Interviewer: How does a small protein cover exposed aromatic side chains while accommodating the charged and polar groups around them? That is the problem at this largely helical site on a phosphatidylserine/phosphatidylglycerophosphate/cardiolipin synthase family protein from Pseudomonadota.

The target sequence is: MIKIASGGVGGVDALHLQNVQHVLVIVHRAFARAELAAPAAIQGAFIPVGGTFTAFSALTKIFETATSSILIVDPHADGNLLSEYALSAPENVTVMVLADQATHKPGLKPAAQHWVNQYGQSRPLQIRLAPERTLHDREIIVDDRDVWSLGQSFNALAKRSSTSLGCVDADTAKLKISAYGQMWASATPP

The starting design, a 63-residue minibinder, is: MDFEFVLRILRRRARREGPGFIISLYRRFKDDLIERGMEEELRRFRRFIRELYPDDDFSDLFR

Computed backbone of the complex, before any changes:
Amino acid sequence: MIKIASGGVGGVDALHLQNVQHVLVIVHRAFARAELAAPAAIQGAFIPVGGTFTAFSALTKIFETATSSILIVDPHADGNLLSEYALSAPENVTVMVLADQATHKPGLKPAAQHWVNQYGQSRPLQIRLAPERTLHDREIIVDDRDVWSLGQSFNALAKRSSTSLGCVDADTAKLKISAYGQMWASATPP
Amino acid sequence: MDFEFVLRILRRRARREGPGFIISLYRRFKDDLIERGMEEELRRFRRFIRELYPDDDFSDLFR
């Protein structure tokens, strides 16, 4: 959100507020128009409370961009990560889930078994568990290049509070890819 | 919200995963759409499901 302030004109605060409101409307419309025109990999999203349809749309756009791999970091991963969201990835894209050894949800393992049974030949899946309390964030790493950060675990997305989904800048993305790659290498199968 | 994009994705996944997937998503998204006043989109979603599976009865689901 961009605010424009005119300096030194205290007696026209109502006009400045009206101009700020007009700018905010213009920025919101431009952002919405840019989201429709831009590739999904460069767009962010605000997901309001109860916005399960918005969450599905935004995450599906990201997963559909993958060409080789997706690493999903979700400490509290549950089965709906797989059944609802990750199955949007194209065939032959390797899906990797890194979850917390202690706090991942019980539904994750049965959902992974179902995926392997139904889709394993065409949709490679790997689950690994990091030592407890070493994962703190939710990340989607596409093709070892693009990193998307999510403010909430996939299982509770937008249920009680709003959240945002943002593309991480390139320099930060390189650091996150390296760090999570090392965590993945040292993590254990479930 | 890009409703038409979501319908395109659901059509592709329905071919792969069958009607249970679509029914599950309808149940989960119904309250979201109603809460936001998106009744026309909900009606379009129902029509979309009937067109995908014209031989099935969805009366209980759409109640």

Designer: Every structure and outcome here is computed rather than measured, so effects on binding are at best educated guesses.

Interviewer: The first candidate is M1L+V6F. How does it fare?

Designer: Predicted affinity decreases. The binder's Met1 rests on target Phe53, and Val6, in its first helix, fits against target Phe53, Phe56 and Ser57. The candidate has no reliable placement. A phenyl ring may be too large for the valine's space, but either swap could be responsible.

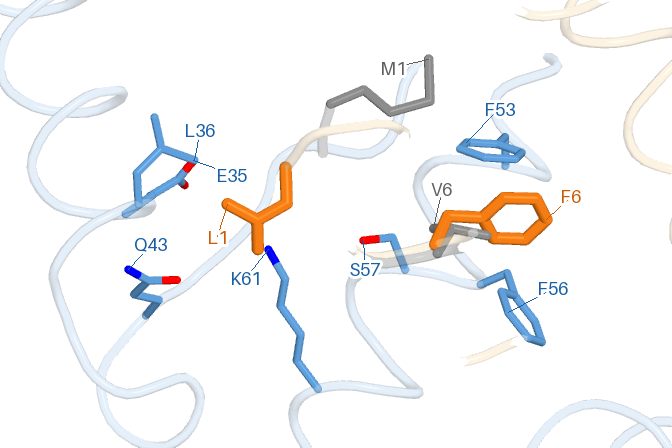
M1L+V6F overlaid on the earlier pose, with old side chains gray, new ones orange, and target residues, including Phe53, Phe56 and Ser57, blue. Here and below, any dashes link polar atoms that lie close in one sampled model; the text follows the consensus of the predictions, so the two can differ.

Interviewer: What about M38L?

Designer: Predicted affinity is essentially unchanged. Neither methionine nor leucine at this binder loop position keeps a lasting contact with the target. The starting sequence remains the working design.

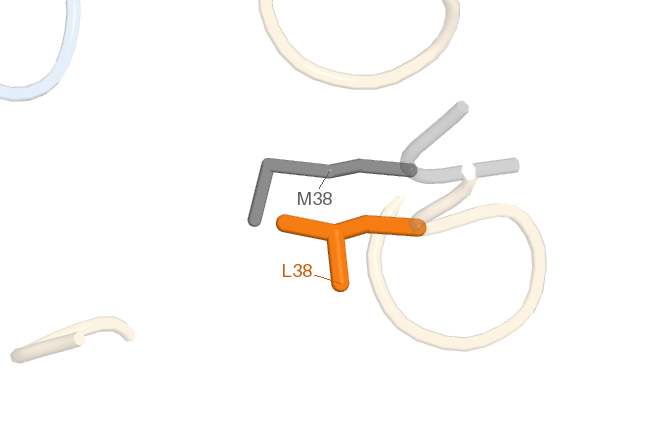
M38L, with no target residue near enough to be drawn.

Interviewer: And F29E+D32E, in the second helix?

Designer: The calculation strongly disfavors it. Binder Phe29 lies against target Thr52, Phe53 and Phe56, while binder Asp32 hydrogen-bonds to the backbone of target Thr52 and Phe53. No convincing complex emerges after the swaps. Burying a charge among aromatic rings is probably costly, and the longer acid at 32 may overshoot its backbone partners.

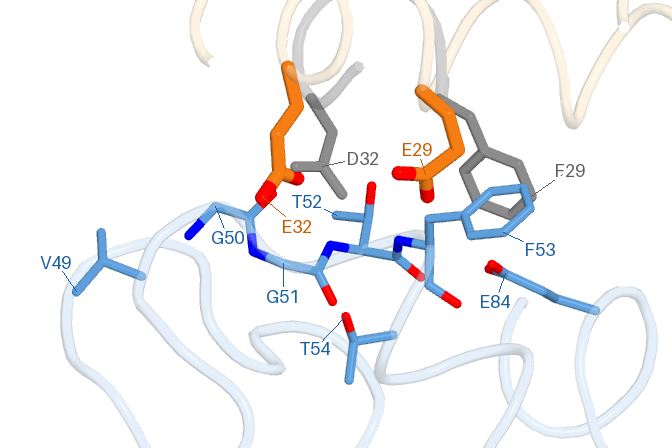
F29E+D32E on the earlier pose, beside target Gly51, Thr52 and Phe53.

Interviewer: What does L10F+F29L do?

Designer: Predicted affinity falls sharply, and the binder's position becomes uncertain. Its Leu10 and Phe29 both touch target Phe56, from different helices. Both replacements are hydrophobic, which suggests that shape matters here as well as greasiness, though the two effects cannot be separated.

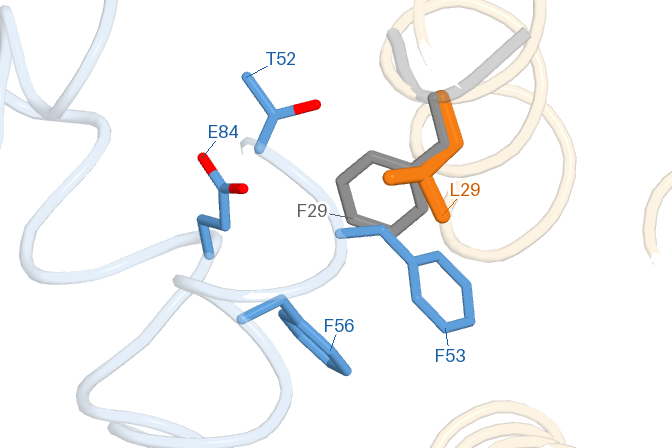
F29L superimposed on the earlier pose, near target Thr52, Phe53 and Phe56.

Interviewer: How does E17V do?

Designer: It is heavily disfavored, with no dependable binding arrangement. Glu17, in the binder's first helix, only grazes target Leu87 and Tyr119. Those faint contacts do not explain so large a loss.

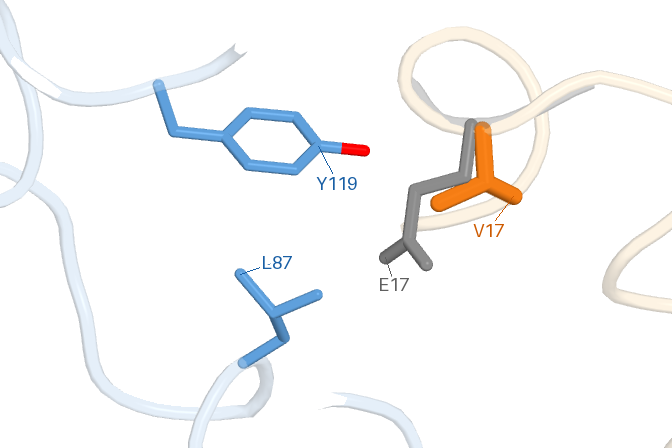
E17V on the earlier pose, with target Leu87 and Tyr119.

Interviewer: What happens with R12L+R28L?

Designer: There is a large decrease in predicted affinity. Binder Arg12 forms a salt bridge with target Glu64, and binder Arg28 with target Glu84. Leucine cannot pair with either acid, which may be why the candidate finds no settled position.

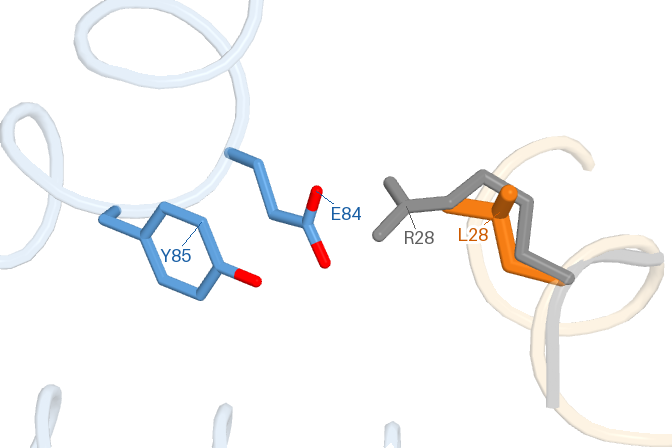
R28L overlaid on the earlier pose, beside target Glu84 and Tyr85.

Interviewer: And R16D+F58L?

Designer: Predicted affinity increases, and this becomes the working design. Binder Arg16 hydrogen-bonds to the backbone of target Leu87 and leans on target Tyr119, but it also puts a positive charge beside target Arg123. Aspartate only brushes Tyr119 and Arg123, yet removes that repulsion. Binder Arg12 also gains a hydrogen bond to the backbone of target Ser88. Loop position 58 has no persistent target contact before or after, so charge relief is a plausible explanation, although neither swap is isolated.

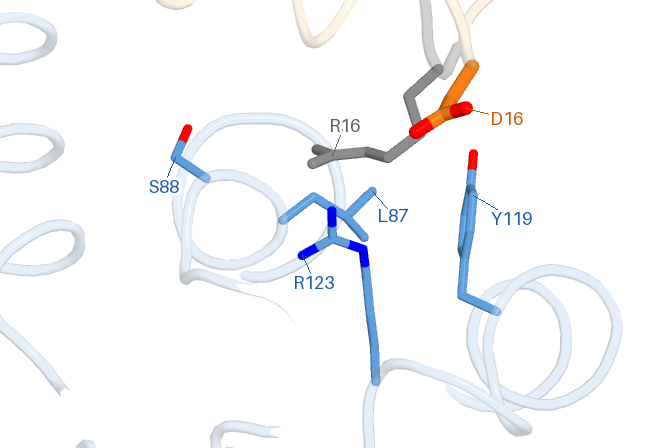
R16D, with target Leu87, Ser88, Tyr119 and Arg123.

Interviewer: What comes of L25N?

Designer: The calculation strongly favors it, so it is carried forward. In the binder's second helix, Leu25 touches target Phe56, whereas asparagine hydrogen-bonds to target Glu84. An amide may be a better neighbor for that acid than a hydrocarbon is. Other contacts shift too: binder Asp16 forms a salt bridge with target Arg123 while nearing the like-charged target Glu91, binder Glu17 settles against target Tyr119, and binder Arg28 loses its salt bridge to Glu84. The gain may reflect this wider adjustment.

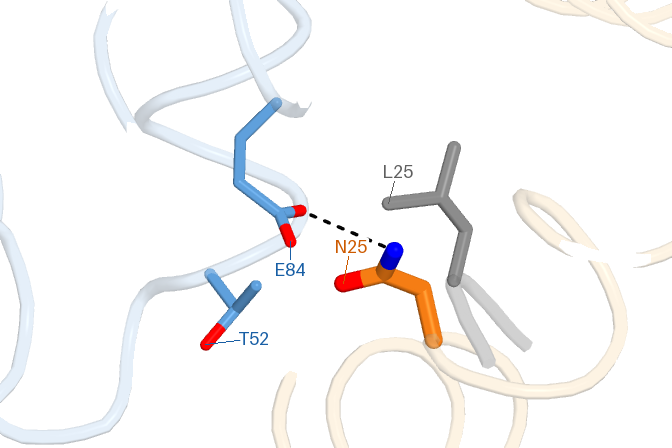
L25N near target Thr52 and Glu84, with the old binder overlaid on the new pose.

Interviewer: How about L33I+E41L?

Designer: Predicted affinity drops steeply, leaving no trustworthy complex. Binder Leu33 contacts target Phe53, and Glu41, in the binder's third helix, forms a salt bridge with target Arg33. Losing that charge pair could hurt, as could isoleucine's branching close to the helix backbone.

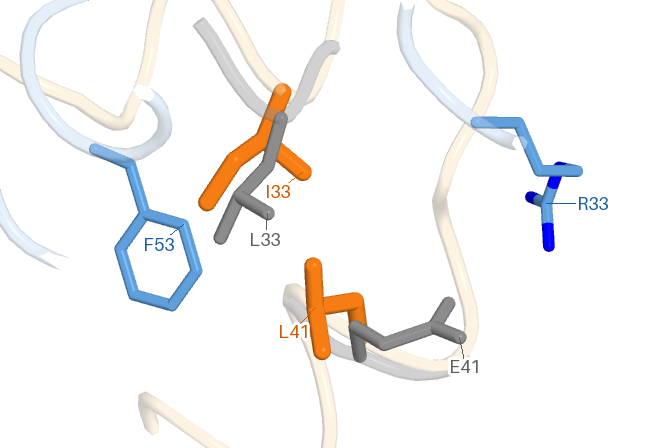
L33I+E41L on the earlier pose, with target Arg33 and Phe53.

Interviewer: What does R36A give?

Designer: It is strongly disfavored. Arg36, in the binder's second helix, lies against target Ala32 and hydrogen-bonds to target Thr54. Alanine has neither the reach nor the side-chain donor, a possible reason why the candidate cannot be placed reliably.

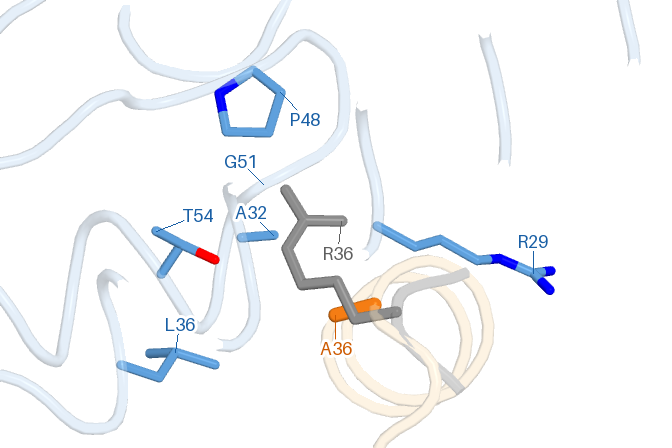
R36A superimposed on the earlier pose, near target Ala32, Leu36 and Thr54.

Interviewer: And E17R?

Designer: Predicted affinity decreases greatly, and the binding geometry is unresolved. Binder Glu17 now sits against target Tyr119. Arginine would return a long, positive side chain to the region around target Arg123, so repulsion or crowding may be at work.

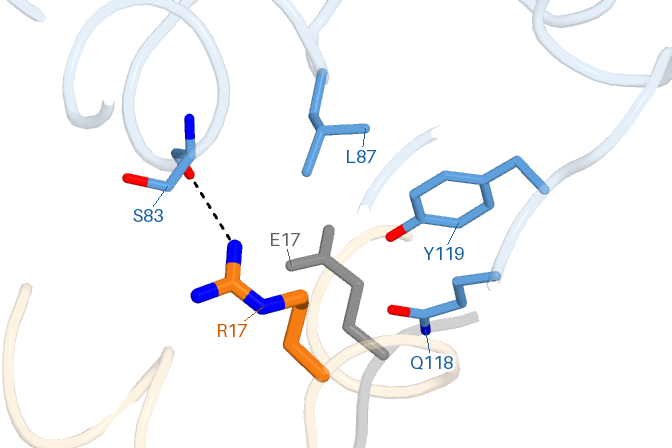
E17R, with target Ser83, Leu87, Gln118 and Tyr119.

Interviewer: What about E17V+M38L?

Designer: The pair is favored by the calculation and joins the working design. Where binder Glu17 touches target Tyr119, valine nestles against target Leu87, Tyr119 and Arg123. Binder Met38, by now in contact with target Arg33 and Leu36, becomes a leucine with no stable target partner. The hydrogen bond to the backbone of target Ser88 passes from binder Arg12 to binder Arg13, which lets go of target Ser83 and comes close to Arg123.

On the starting design, E17V alone is heavily disfavored and M38L is neutral. Perhaps the intervening swaps position the helix so that valine can use this partly nonpolar patch, or perhaps the two swaps depend on each other.

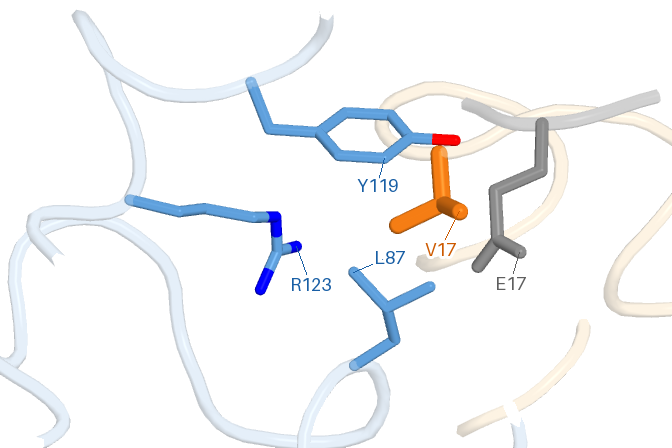
E17V, with target Leu87, Tyr119 and Arg123.

Interviewer: How does R28H+R36W compare?

Designer: It is far less favored than the working design. There, binder Arg28 again has its salt bridge with target Glu84, along with hydrogen bonds to that residue's backbone and to target Tyr85. Binder Arg36 now only skims target Leu36, Phe53 and Thr54. The candidate has no clear docking position. Histidine, shorter and mostly neutral, probably cannot sustain the network at 28, though the bulky tryptophan may also contribute.

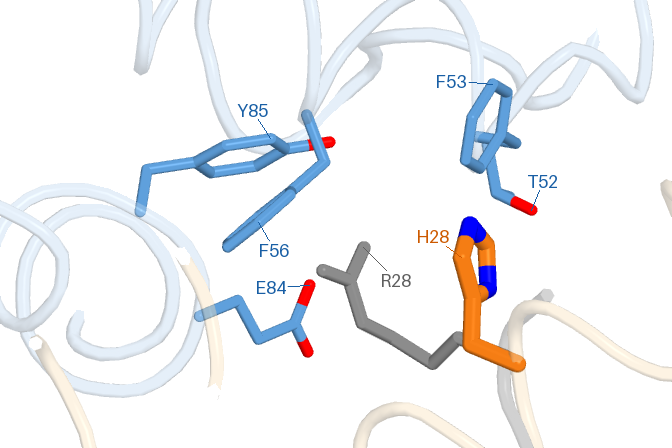
R28H on the earlier pose, near target Thr52, Glu84 and Tyr85.

Interviewer: And R28E?

Designer: Predicted affinity plunges, with no credible bound arrangement. This swap isolates binder position 28. Glutamate would face target Glu84 with a like charge and lacks arginine's hydrogen-bond donors, which supports the idea that a long, positive side chain belongs here.

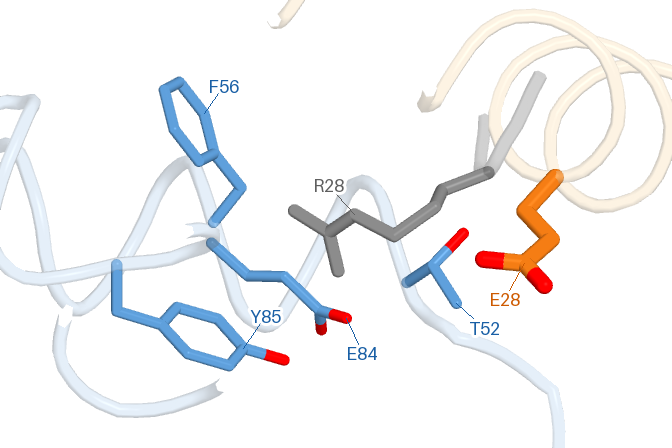
R28E overlaid on the earlier pose, with target Thr52, Phe56, Glu84 and Tyr85.

Interviewer: What is the effect of D2W?

Designer: The calculation disfavors it by a wide margin. Asp2, at the start of the binder's first helix, touches target Leu36, hydrogen-bonds to target Ser57 and forms a salt bridge with target Lys61. Tryptophan replaces a compact acid with a large neutral ring, presumably undoing that anchor, and the binder's placement becomes doubtful.

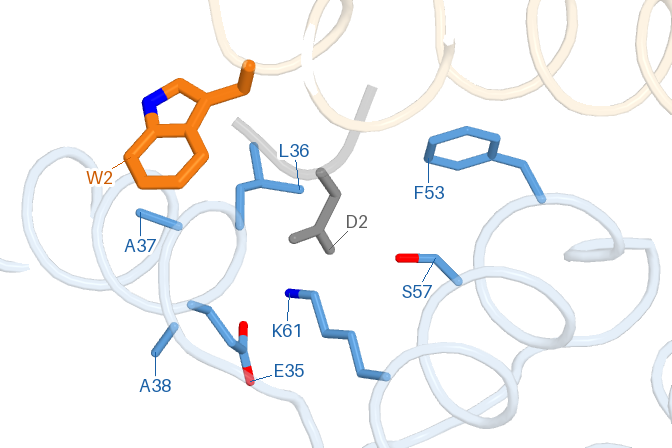
D2W on the earlier pose, beside target Leu36, Ser57 and Lys61.

Interviewer: How does V6I fare?

Designer: Predicted affinity decreases sharply. Isoleucine keeps the binder valine's contacts with target Phe53, Phe56 and Ser57 and also reaches target Thr60. Binder Arg13 gains hydrogen bonds to the backbone of target Leu87 and Ala89, while binder Asp16 no longer rests against target Glu91. These contacts do not explain the loss. The space may be too tight for anything larger than valine, which would also fit M1L+V6F.

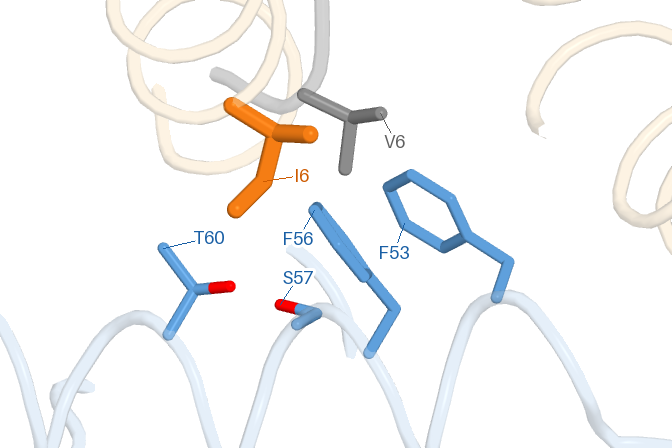
V6I, with target Phe53, Phe56, Ser57 and Thr60.

Interviewer: What about D16E+F29H?

Designer: It is strongly disfavored, and no well-defined complex results. Binder Asp16 pairs with target Arg123 close to target Glu91, a balance that a longer acid could upset. Histidine at binder position 29 offers target Phe53 and Phe56 a smaller, more polar ring than phenylalanine. Either change could account for the result.

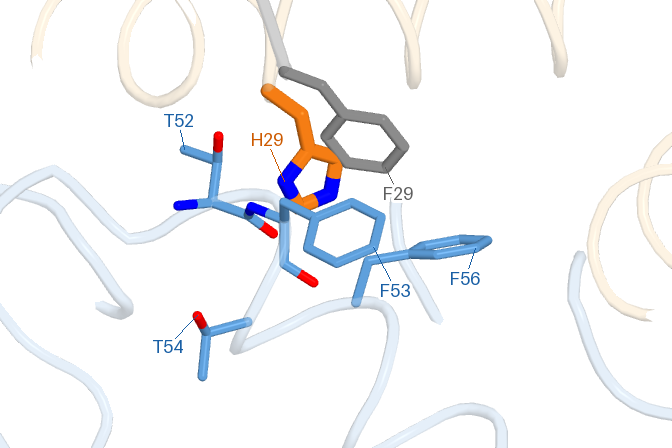
F29H superimposed on the earlier pose, near target Thr52, Phe53 and Phe56.

Interviewer: And F3D+R36E?

Designer: Predicted affinity falls a long way, with the binder's orientation left uncertain. Its Phe3 covers target Phe53, and its Arg36 lightly touches target Leu36, Phe53 and Thr54. The pair removes an aromatic contact and brings acids toward a largely nonpolar patch, where they would probably shed water without finding a countercharge.

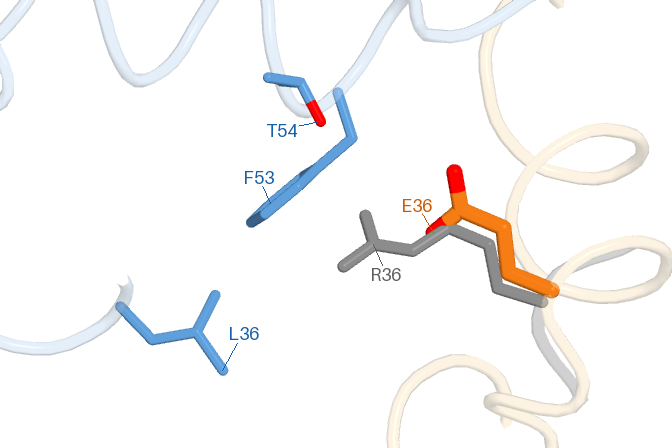
R36E on the earlier pose, with target Leu36, Phe53 and Thr54.

Interviewer: Which design comes out best overall?

Designer: The one carrying R16D+E17V+L25N+M38L+F58L. Its predicted affinity is far higher than that of the start, and its interface is modelled with confidence.

Its sequence is: MDFEFVLRILRRRARDVGPGFIISNYRRFKDDLIERGLEEELRRFRRFIRELYPDDDLSDLFR

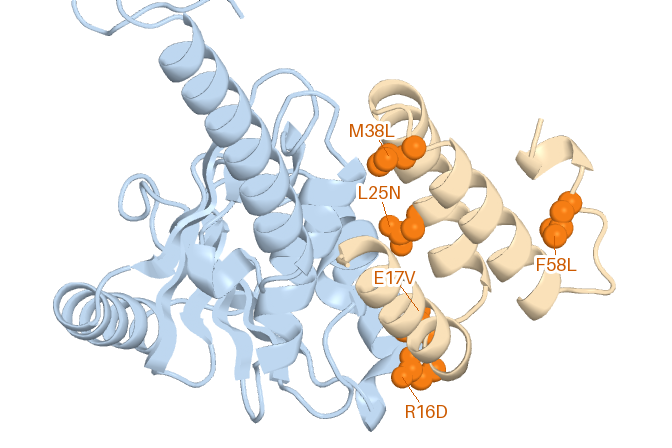
The whole final complex, with the target pale blue, the binder pale orange, and side chains that differ from the start as orange spheres.

Interviewer: So what does this target want from a binder?

Designer: The predictions favor a closely fitted hydrophobic cover for target Phe53 and Phe56, supplied by binder Phe3, Val6, Leu10, Phe21 and Phe29, with binder Phe5 and Ile9 alongside on target Thr60. Valine is preferred to isoleucine at 6, despite touching less of the target. Every candidate replacing Phe29 is disfavored, although each carries a second swap.

Around that center, they favor matched polar partners: binder Asp2 for target Ser57 and Lys61, binder Arg12 for target Glu64, binder Arg28 for target Glu84 and Tyr85, and binder Asp32 for the target backbone at Thr52 and Phe53. Asparagine is preferred to leucine at binder position 25, though in the final model it rests against target Phe56 without its earlier hydrogen bond. Near target Arg123, the favored design has a short acid at 16 and valine at 17, the latter favored only in the company of other swaps.

The predictions argue against extra bulk or charge in the hydrophobic center, against arginine at binder position 17, and against shortening binder Arg36 to alanine. They also strongly disfavor giving up the charge pairs made by binder Asp2 and Arg28.